User: How can an antibody grip a site made largely of loops, where hydrophobic side chains lie among charged groups and exposed backbone? The target is 8-oxo-dGTP diphosphatase from Phycisphaerae.

Target sequence: MFCEYASHQQKNQLALSAMTKSVACAIIQNDVGQILIGQRQEEGSLPGYWEFPGGGVEPGELPRQAVIREVEEELGVRGVLKAEAEIITIDPRFKLHFFEVTISETPEALYHQELRWVWPKELHDFKMPPGDEPVLQRLAQEALPD

Starting antibody Fv: VH: QVQLQESGPGLVKPSETLSLTCTVSGFSVGSEWWHWVRQAPGKGLEWLGVIMPDGKTKYNTPFTSRLTISVDTSKNQFSLKLSSVTAADTAVYYCARQDTTNLDHWGQGTLVTVSS VL: EIVLTQSPDFQSVTPKEKVTITCRASQSLLIFLHWYQQKPDQSPKLLIKHASTLESGIPSRFSGSGSGTDFTLTINSLEAEDAATYYCQQAFYLPATFGQGTKLEIK

Predicted starting complex, target first:
């Protein structure tokens, strides 16, 4: 569903870029392969949902800069970009950029109600934003041993 | 197959507490988001509140002082209590499951009449 | 609180006609707007989720479109069984809200 939507929207979005909001999200794995997620506050959109750390890309900022800034702001740790973004377009005006980020310090819940390290196959047990579904499926598939 | 069934008294006296239970099959009640929605006769749908897996709740503003939603994992049920009822609380009450942000499974509804 | 305003409130229609119902949100919901059908004395039934995704088992004559604040439900060739009240709904923000409803009757 969202994958098909994203592929068509990319071809025609240059004229709409001034109105597009972008969000940069960090996929952070620990040494055993668990993924860091945080619970959203009770105020705002999708209250109580679990999400990958991240936030809005600011004017004059690139998504890869935003993800590192958000990791520092929300988790209190320095992040290092490991891999390029996976882009998911929910509608013509909203894009999600996912980056693989490594951290070497213990993260703190400076923004979220709670942080949790979870196994990739357990991500579907949490209410996550619907736009994250393709990433959740990929992470669960990559974690399966043969 | 997910099934939701409301149960409780169909008649409640004014000033008393309306109490309903939703019995869930096909899902663990502790792992999902559960809603109560009501519909007064001839009127539209009115959202009452939600309970989340961690026990946190959010209630529609007019009901914050009168409404309690709770979960009983041992019976796979969740419940609604609405205190100090009046005739304005006469409605069909539905329980529902949240998928993403939509309500994909609903109970059959139960009519509760508030009358002396 | 997010207000959802449907139009029209009521419509009397002839079978086989195309029907369009709109829902306007007081602020952007992206695509997280959902449509329900409620027949007399029945519980609501999810028709369309995420603005345009048809729920399993729903006839293809139903379709949805829109994003942001403006959403549309379309019934391309109305059948007699489609006489019902239709609601839009959001839970992108809490409290969740419903539109006031659009009642369709068959002429």
């Amino acid at each position: 569903m969202f994958c098909e939507y994203a592929s068509h929207q990319q071809k025609n979005q240059l004229a709409l870029s001034a109105m597009t909001k972008s969000v940069a999200c960090a996929i952070i794995q620990n040494d055993v392969g668990q993924i860091l997620i945080g619970q959203r506050q009770e105020e705002g959109s999708l209250p109580g949902y679990w999400e990958f750390p991240g936030g809005g890309v600011e004017p004059g900022e690139l998504p890869r800069q935003a993800v590192i800034r958000e990791v520092e702001e929300e988790l209190g740790v320095r992040g290092v970009l490991k891999a390029e973004a996976e882009i998911i377009t929910i509608d013509p005006r909203f894009k999600l950029h996912f980056f693989e980020v490594t951290i070497s310090e213990t993260p703190e819940a400076l923004y979220h109600q709670e942080l949790r390290w979870v196994w990739p196959k357990e991500l579907h047990d949490f209410k996550m934003p619907p736009g994250d579904e393709p990433v959740l499926q990929r992470l669960a598939q990559e974690a399966l041993p043969d | 197959q997910v099934q939701l069934q409301e149960s409780g008294p169909g008649l409640v006296k004014p000033s008393e507490t309306l109490s309903l239970t939703c019995t869930v099959s096909g899902f663990s009640v502790g792992s999902e988001w559960w809603h109560w929605v009501r519909q007064a006769p001839g009127k539209g749908l009115e959202w009452l509140g939600v309970i989340m897996p961690d026990g946190k709740t959010k209630y529609n503003t007019p009901f914050t002082s009168r409404l309690t939603i709770s979960v009983d994992t041992s019976k796979n049920q969740f419940s609604l209590k609405l205190s100090s009822v009046t005739a304005a609380d006469t409605a069909v009450y539905y329980c529902a499951r949240q998928d993403t942000t939509n309500l994909d499974h609903w109970g059959q509804g139960t009519l509760v009449t508030v009358s002396s | 609180e997010i207000v959802l305003t449907q139009s029209p409130d009521f419509q009397s229609v002839t079978p086989k006609e195309k029907v369009t119902i709109t829902c306007r949100a007081s602020q952007s919901l992206l695509i997280f707007l959902h449509w329900y059908q409620q027949k007399p004395d029945q519980s609501p039934k999810l028709l369309i989720k995420h603005a345009s995704t048809l729920e399993s088992g729903i006839p293809s004559r139903f379709s949805g479109s829109g994003s942001g604040t403006d959403f549309t439900l379309t019934i391309n060739s109305l059948e007699a069984e489609d006489a019902a009240t239709y609601y839009c709904q959001q839970a992108f923000y809490l409290p969740a809200t419903f539109g006031q409803g659009t009642k369709l009757e068959i002429k």

Advisor: It has to cover the nonpolar surfaces while giving partners to the polar groups it buries. All structures and binding effects discussed here come from computation rather than experiment. Numbering is sequential along each chain, and each variant is compared with the current lead, initially your starting antibody.

User: What does light-chain Y93→L do?

Advisor: This CDR-L3 tyrosine rests against target G44 and S45. Leucine is predicted to weaken binding greatly. The variant has no reliable modelled pose, but a flat ring probably covers this stretch of loop better than a branched side chain can.

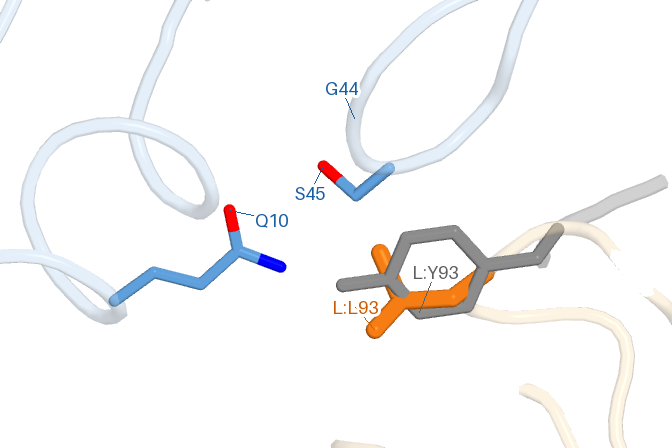
Light-chain Y93→L near target Q10, G44 and S45, with the old side chain gray, the new one orange and target residues blue. In every panel, a dashed line is a polar contact in that particular model; the discussion ignores those that don't recur across predictions.

User: What about heavy-chain T101→L?

Advisor: The threonine, in CDR-H3, only grazes target L46 and Y49. The edit is predicted to be tolerated, without a gain, so it is not kept. Leucine packs against both residues and its backbone hydrogen-bonds to Y49, but heavy-chain T100 loses its own backbone bond to that tyrosine. The changes may cancel.

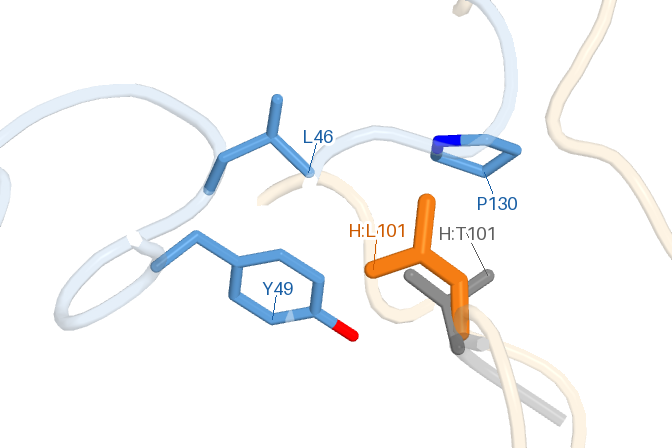
Heavy-chain T101→L with target L46, Y49 and P130.

User: How does light-chain L94→Y fare?

Advisor: This CDR-L3 leucine sits against target P47. With tyrosine, predicted binding is weaker. Its contacts cannot be assigned with confidence, though the longer, more rigid side chain may fit poorly beside the proline.

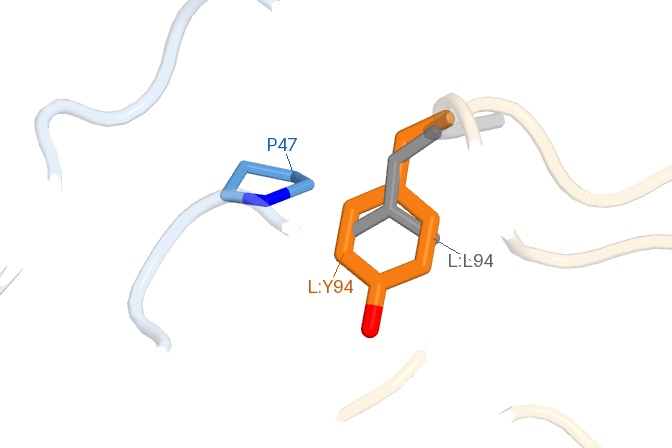
Light-chain L94→Y laid onto the earlier design's pose, beside target P47.

User: And heavy-chain T100→L?

Advisor: This CDR-H3 threonine touches target P130 and bonds through its backbone to target Y49. Predicted binding is about the same, and the current lead stays. Leucine keeps the proline contact, while the Y49 bond passes to heavy-chain T101. Heavy-chain D99 loses a backbone bond to target K127, and light-chain S67 gains a hydrogen bond to target R93, suggesting an even trade.

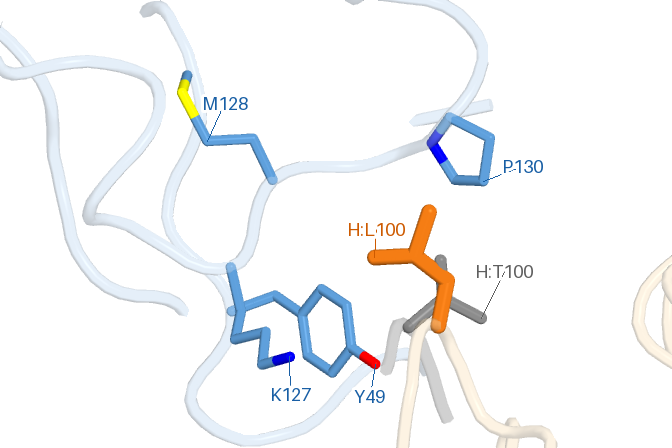
Heavy-chain T100→L among target Y49, K127, M128 and P130.

User: What happens with heavy-chain D54→S?

Advisor: The aspartate, in CDR-H2, makes only glancing contact with target Q39. Serine is predicted to be damaging, and no dependable pose emerges. So slight a contact does not explain the loss; the aspartate might help shape its own loop.

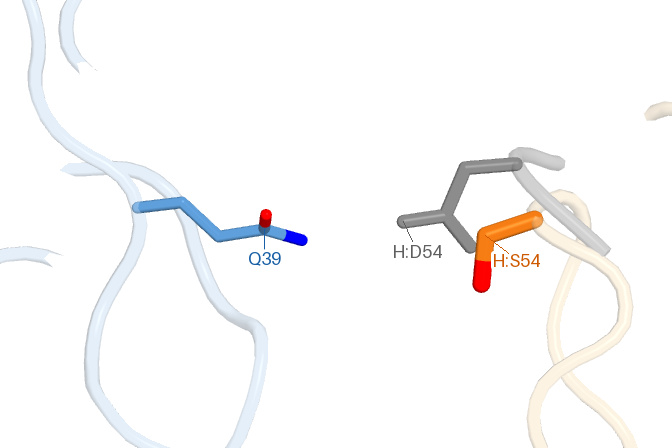
Heavy-chain D54→S beside target Q39.

User: What is the effect of light-chain F92→Y?

Advisor: This CDR-L3 phenylalanine lies against target S45 and L46, and its backbone hydrogen-bonds to that of L46. The variant is predicted to bind more weakly. Its placement is uncertain, but tyrosine adds only a hydroxyl, so the spot may be unsuited to a polar group.

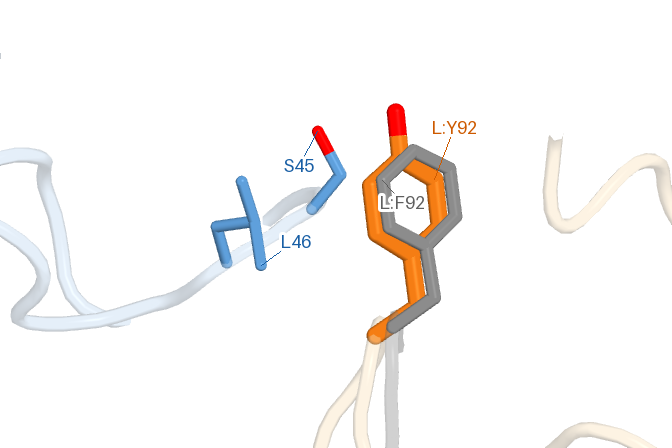
Light-chain F92→Y with target S45 and L46.

User: How about heavy-chain W33→Y?

Advisor: The CDR-H1 tryptophan spans target G48, Y49 and K127. The predicted effect is negative. There is no trustworthy pose to inspect, but a single ring plausibly bridges those residues less well than the broad indole.

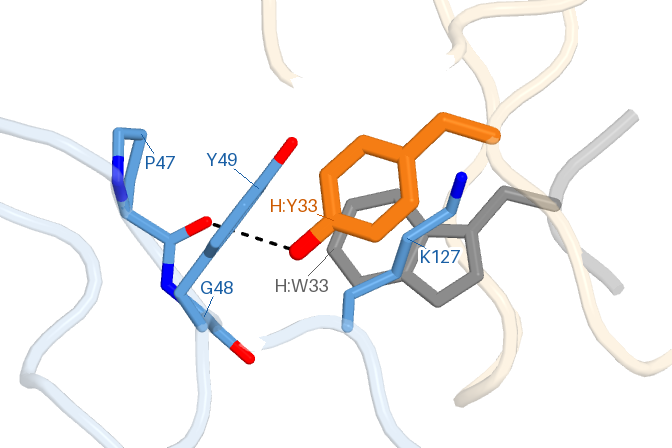
Heavy-chain W33→Y near target P47, G48, Y49 and K127.

User: What does light-chain Y93→T give?

Advisor: It replaces the ring on target G44 and S45 with a short side chain that also bears a hydroxyl. Predicted binding is much weaker, and the new contacts are unresolved. A hydroxyl so close to the backbone apparently cannot substitute for tyrosine's reach and flat surface.

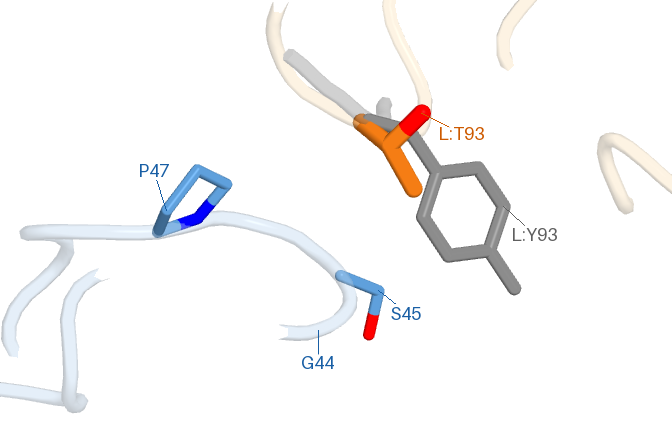
Light-chain Y93→T laid onto the earlier design's pose, with target G44, S45 and P47.

User: And light-chain T53→N?

Advisor: This CDR-L2 threonine has no consistent contact with the target. Predicted binding is essentially unchanged. Asparagine finds no steady partner either, which probably explains the indifference. The starting antibody remains the current lead.

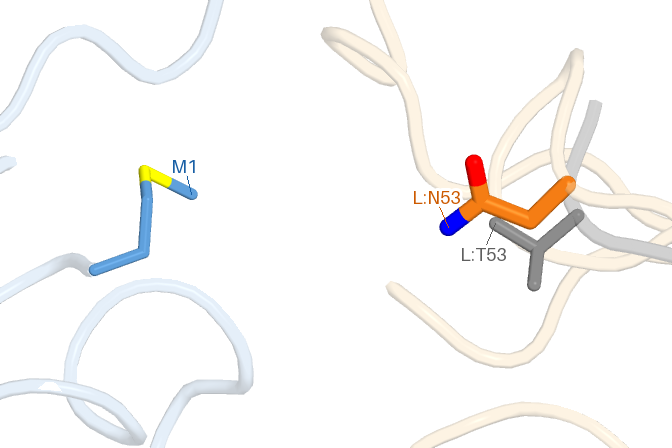
Light-chain T53→N shown with target M1.

User: What about heavy-chain M52→R?

Advisor: The methionine, in CDR-H2, has no lasting contact with the target. Arginine is predicted to strengthen binding greatly, and this variant becomes the current lead. The arginine forms a salt bridge with target E42, and heavy-chain K56 now forms one with the same glutamate, although heavy-chain W33 loses contact with target G48. Pairing that acidic side chain with positive charges is the likely source of the gain.

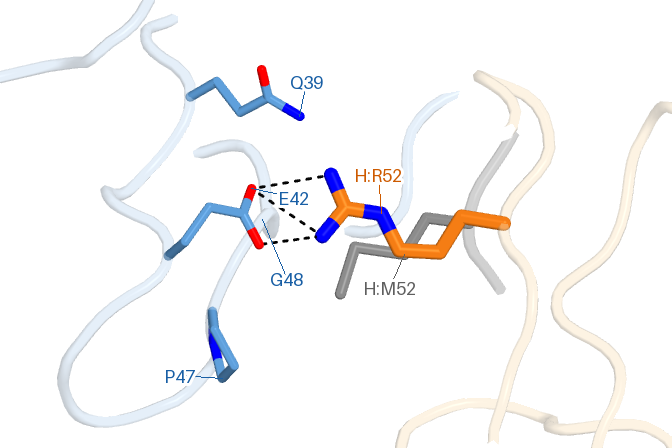
Heavy-chain M52→R among target Q39, E42, P47 and G48.

User: From there, what does heavy-chain R52→L do?

Advisor: It exchanges the arginine paired with target E42 for a nonpolar residue. This is predicted to be severely damaging. No pose can be assigned with confidence, but leucine cannot form a salt bridge, which probably accounts for the drop.

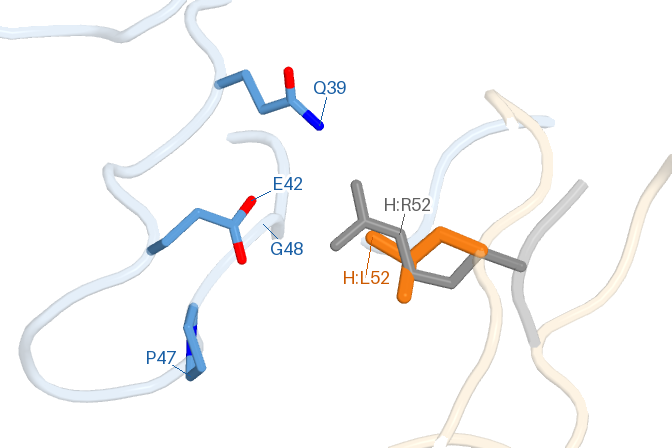
Heavy-chain R52→L with target Q39, E42, P47 and G48.

User: And heavy-chain R52→W?

Advisor: Here a large aromatic replaces the charged partner of target E42. The variant is predicted to bind far more weakly, so arginine stays. Tryptophan does lie against E42, but heavy-chain K56 loses its salt bridge too. Heavy-chain W33 regains target G48 and heavy-chain K58 pairs with target E43, without making up the difference. The position seems to need charge more than bulk.

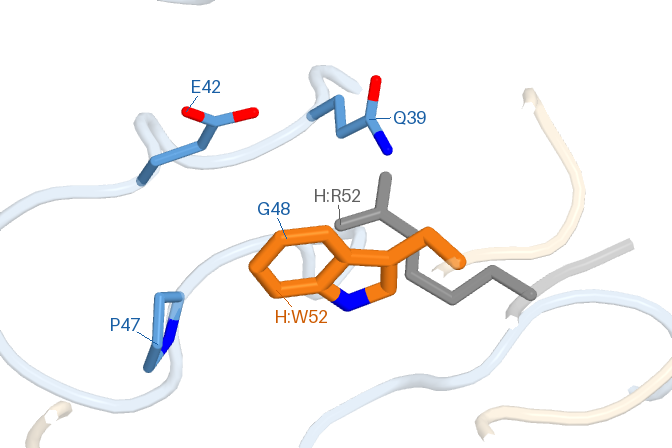
Heavy-chain R52→W near target Q39, E42, P47 and G48.

User: How does light-chain F92→H compare?

Advisor: Phenylalanine covers target S45 and L46 and shares a backbone bond with the latter. Histidine is predicted to weaken binding. It keeps these contacts, and heavy-chain W33 regains target G48, so the contacts alone do not explain the result. Together with the tyrosine variant, it suggests a preference for a wholly nonpolar ring beside the target's leucine.

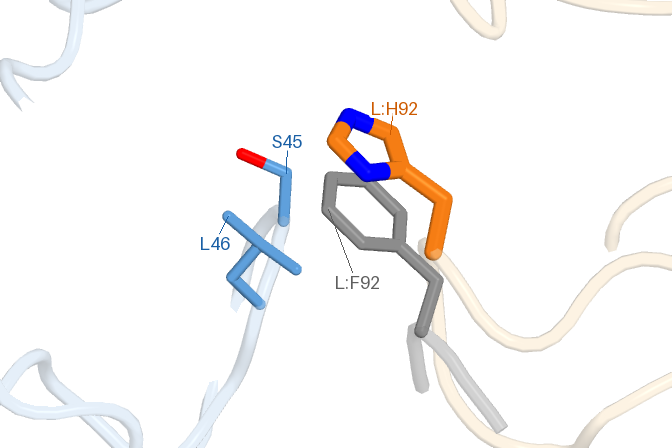
Light-chain F92→H beside target S45 and L46.

User: What happens with light-chain Y93→S?

Advisor: The tyrosine lying on target G44 and S45 gives way to a small polar residue. The predicted effect is strongly negative. Serine only brushes target G44 and P47, and light-chain F92 loses its packing against target L46, although light-chain L30 and F32 pick up target F2 and L46, respectively. As with leucine and threonine, the missing ring is the likely cause, and it may also help seat its neighbor.

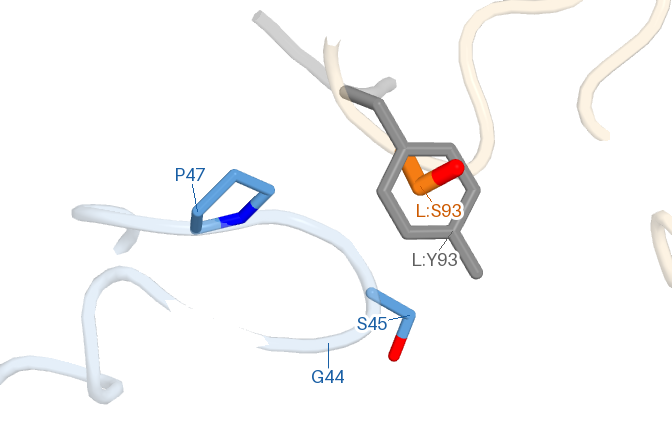
Light-chain Y93→S with target G44, S45 and P47.

User: What is the effect of heavy-chain Q98→E?

Advisor: This CDR-H3 glutamine hydrogen-bonds to target Y49. Glutamate is predicted to be advantageous and joins heavy-chain R52 in the current lead. It keeps that bond and makes a backbone bond to target K127, as glutamine does in the starting antibody. Heavy-chain R52 gains a bond to the backbone of target P47, and heavy-chain W33 and K58 settle against target G48 and E42, respectively. Meanwhile heavy-chain T100 loses its bond to target Y49 and its contact with target P130. A carboxylate may accept the tyrosine's hydrogen bond more strongly than an amide, though so many shifts leave the cause uncertain.

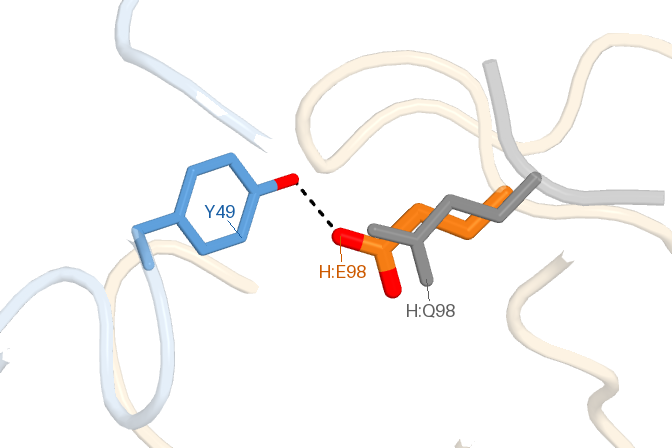
Heavy-chain Q98→E beside target Y49.

User: How about light-chain F32→V?

Advisor: In the current lead, this CDR-L1 phenylalanine touches target M1, L46 and P130. The variant is predicted to bind more tightly, and the edit is kept. Valine rests against target F2. Heavy-chain T100 returns to target P130, light-chain I31 meets target I90, and light-chain S67, in the framework, meets target D91. Heavy-chain R52 loses its bond to target P47, and heavy-chain K58 leaves target E42. The smaller side chain may let the surrounding loops sit closer.

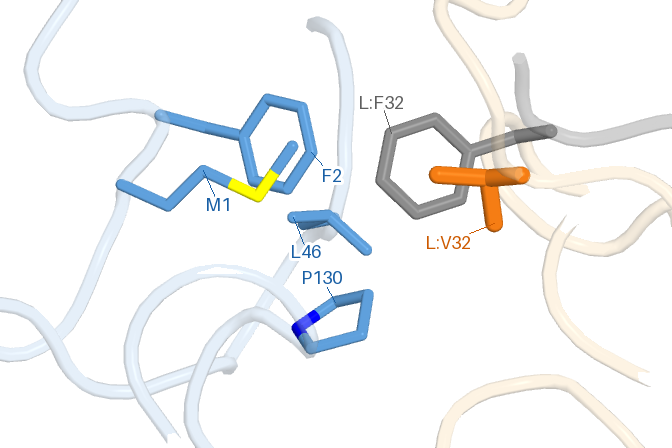
Light-chain F32→V among target M1, F2, L46 and P130.

User: Which design comes out best overall?

Advisor: The one combining heavy-chain M52→R/Q98→E with light-chain F32→V. It is predicted to bind far more tightly than the starting antibody, and its interface is modelled with confidence.

Its sequence: VH: QVQLQESGPGLVKPSETLSLTCTVSGFSVGSEWWHWVRQAPGKGLEWLGVIRPDGKTKYNTPFTSRLTISVDTSKNQFSLKLSSVTAADTAVYYCAREDTTNLDHWGQGTLVTVSS VL: EIVLTQSPDFQSVTPKEKVTITCRASQSLLIVLHWYQQKPDQSPKLLIKHASTLESGIPSRFSGSGSGTDFTLTINSLEAEDAATYYCQQAFYLPATFGQGTKLEIK

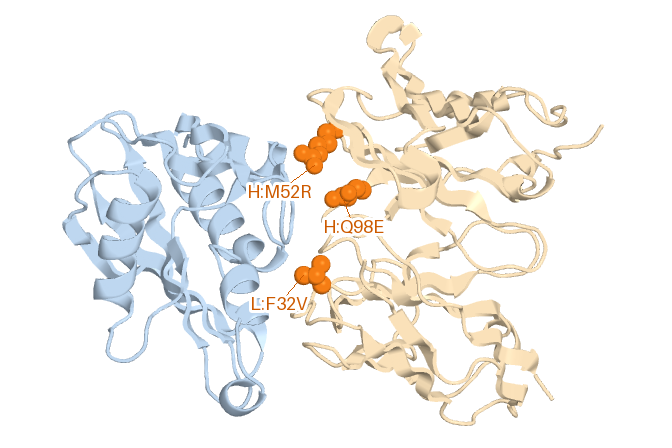
The whole final complex, with the target pale blue, the antibody pale orange and side chains that differ from the start as orange spheres.

User: What does this target want from a binder?

Advisor: The predictions favor positive charge facing target E42, supplied by heavy-chain R52 and K56. Around target Y49 and K127, they favor the broad ring of heavy-chain W33 and a glutamate at heavy-chain 98, with heavy-chain E32 also salt-bridging the lysine. Along target G44 to P47, they favor tyrosine at light-chain 93, flanked by nonpolar phenylalanine at 92 and leucine at 94. At light-chain 32, compact valine is preferred to phenylalanine.

They argue most strongly against uncharged hydrophobic residues at heavy-chain 52 and against removing the ring at light-chain 93. More polar rings at light-chain 92, tyrosine at light-chain 94 or heavy-chain 33, and serine at heavy-chain 54 are also disfavored. Leucine at heavy-chain 100 or 101 and asparagine at light-chain 53 are predicted to be tolerated but bring no clear benefit.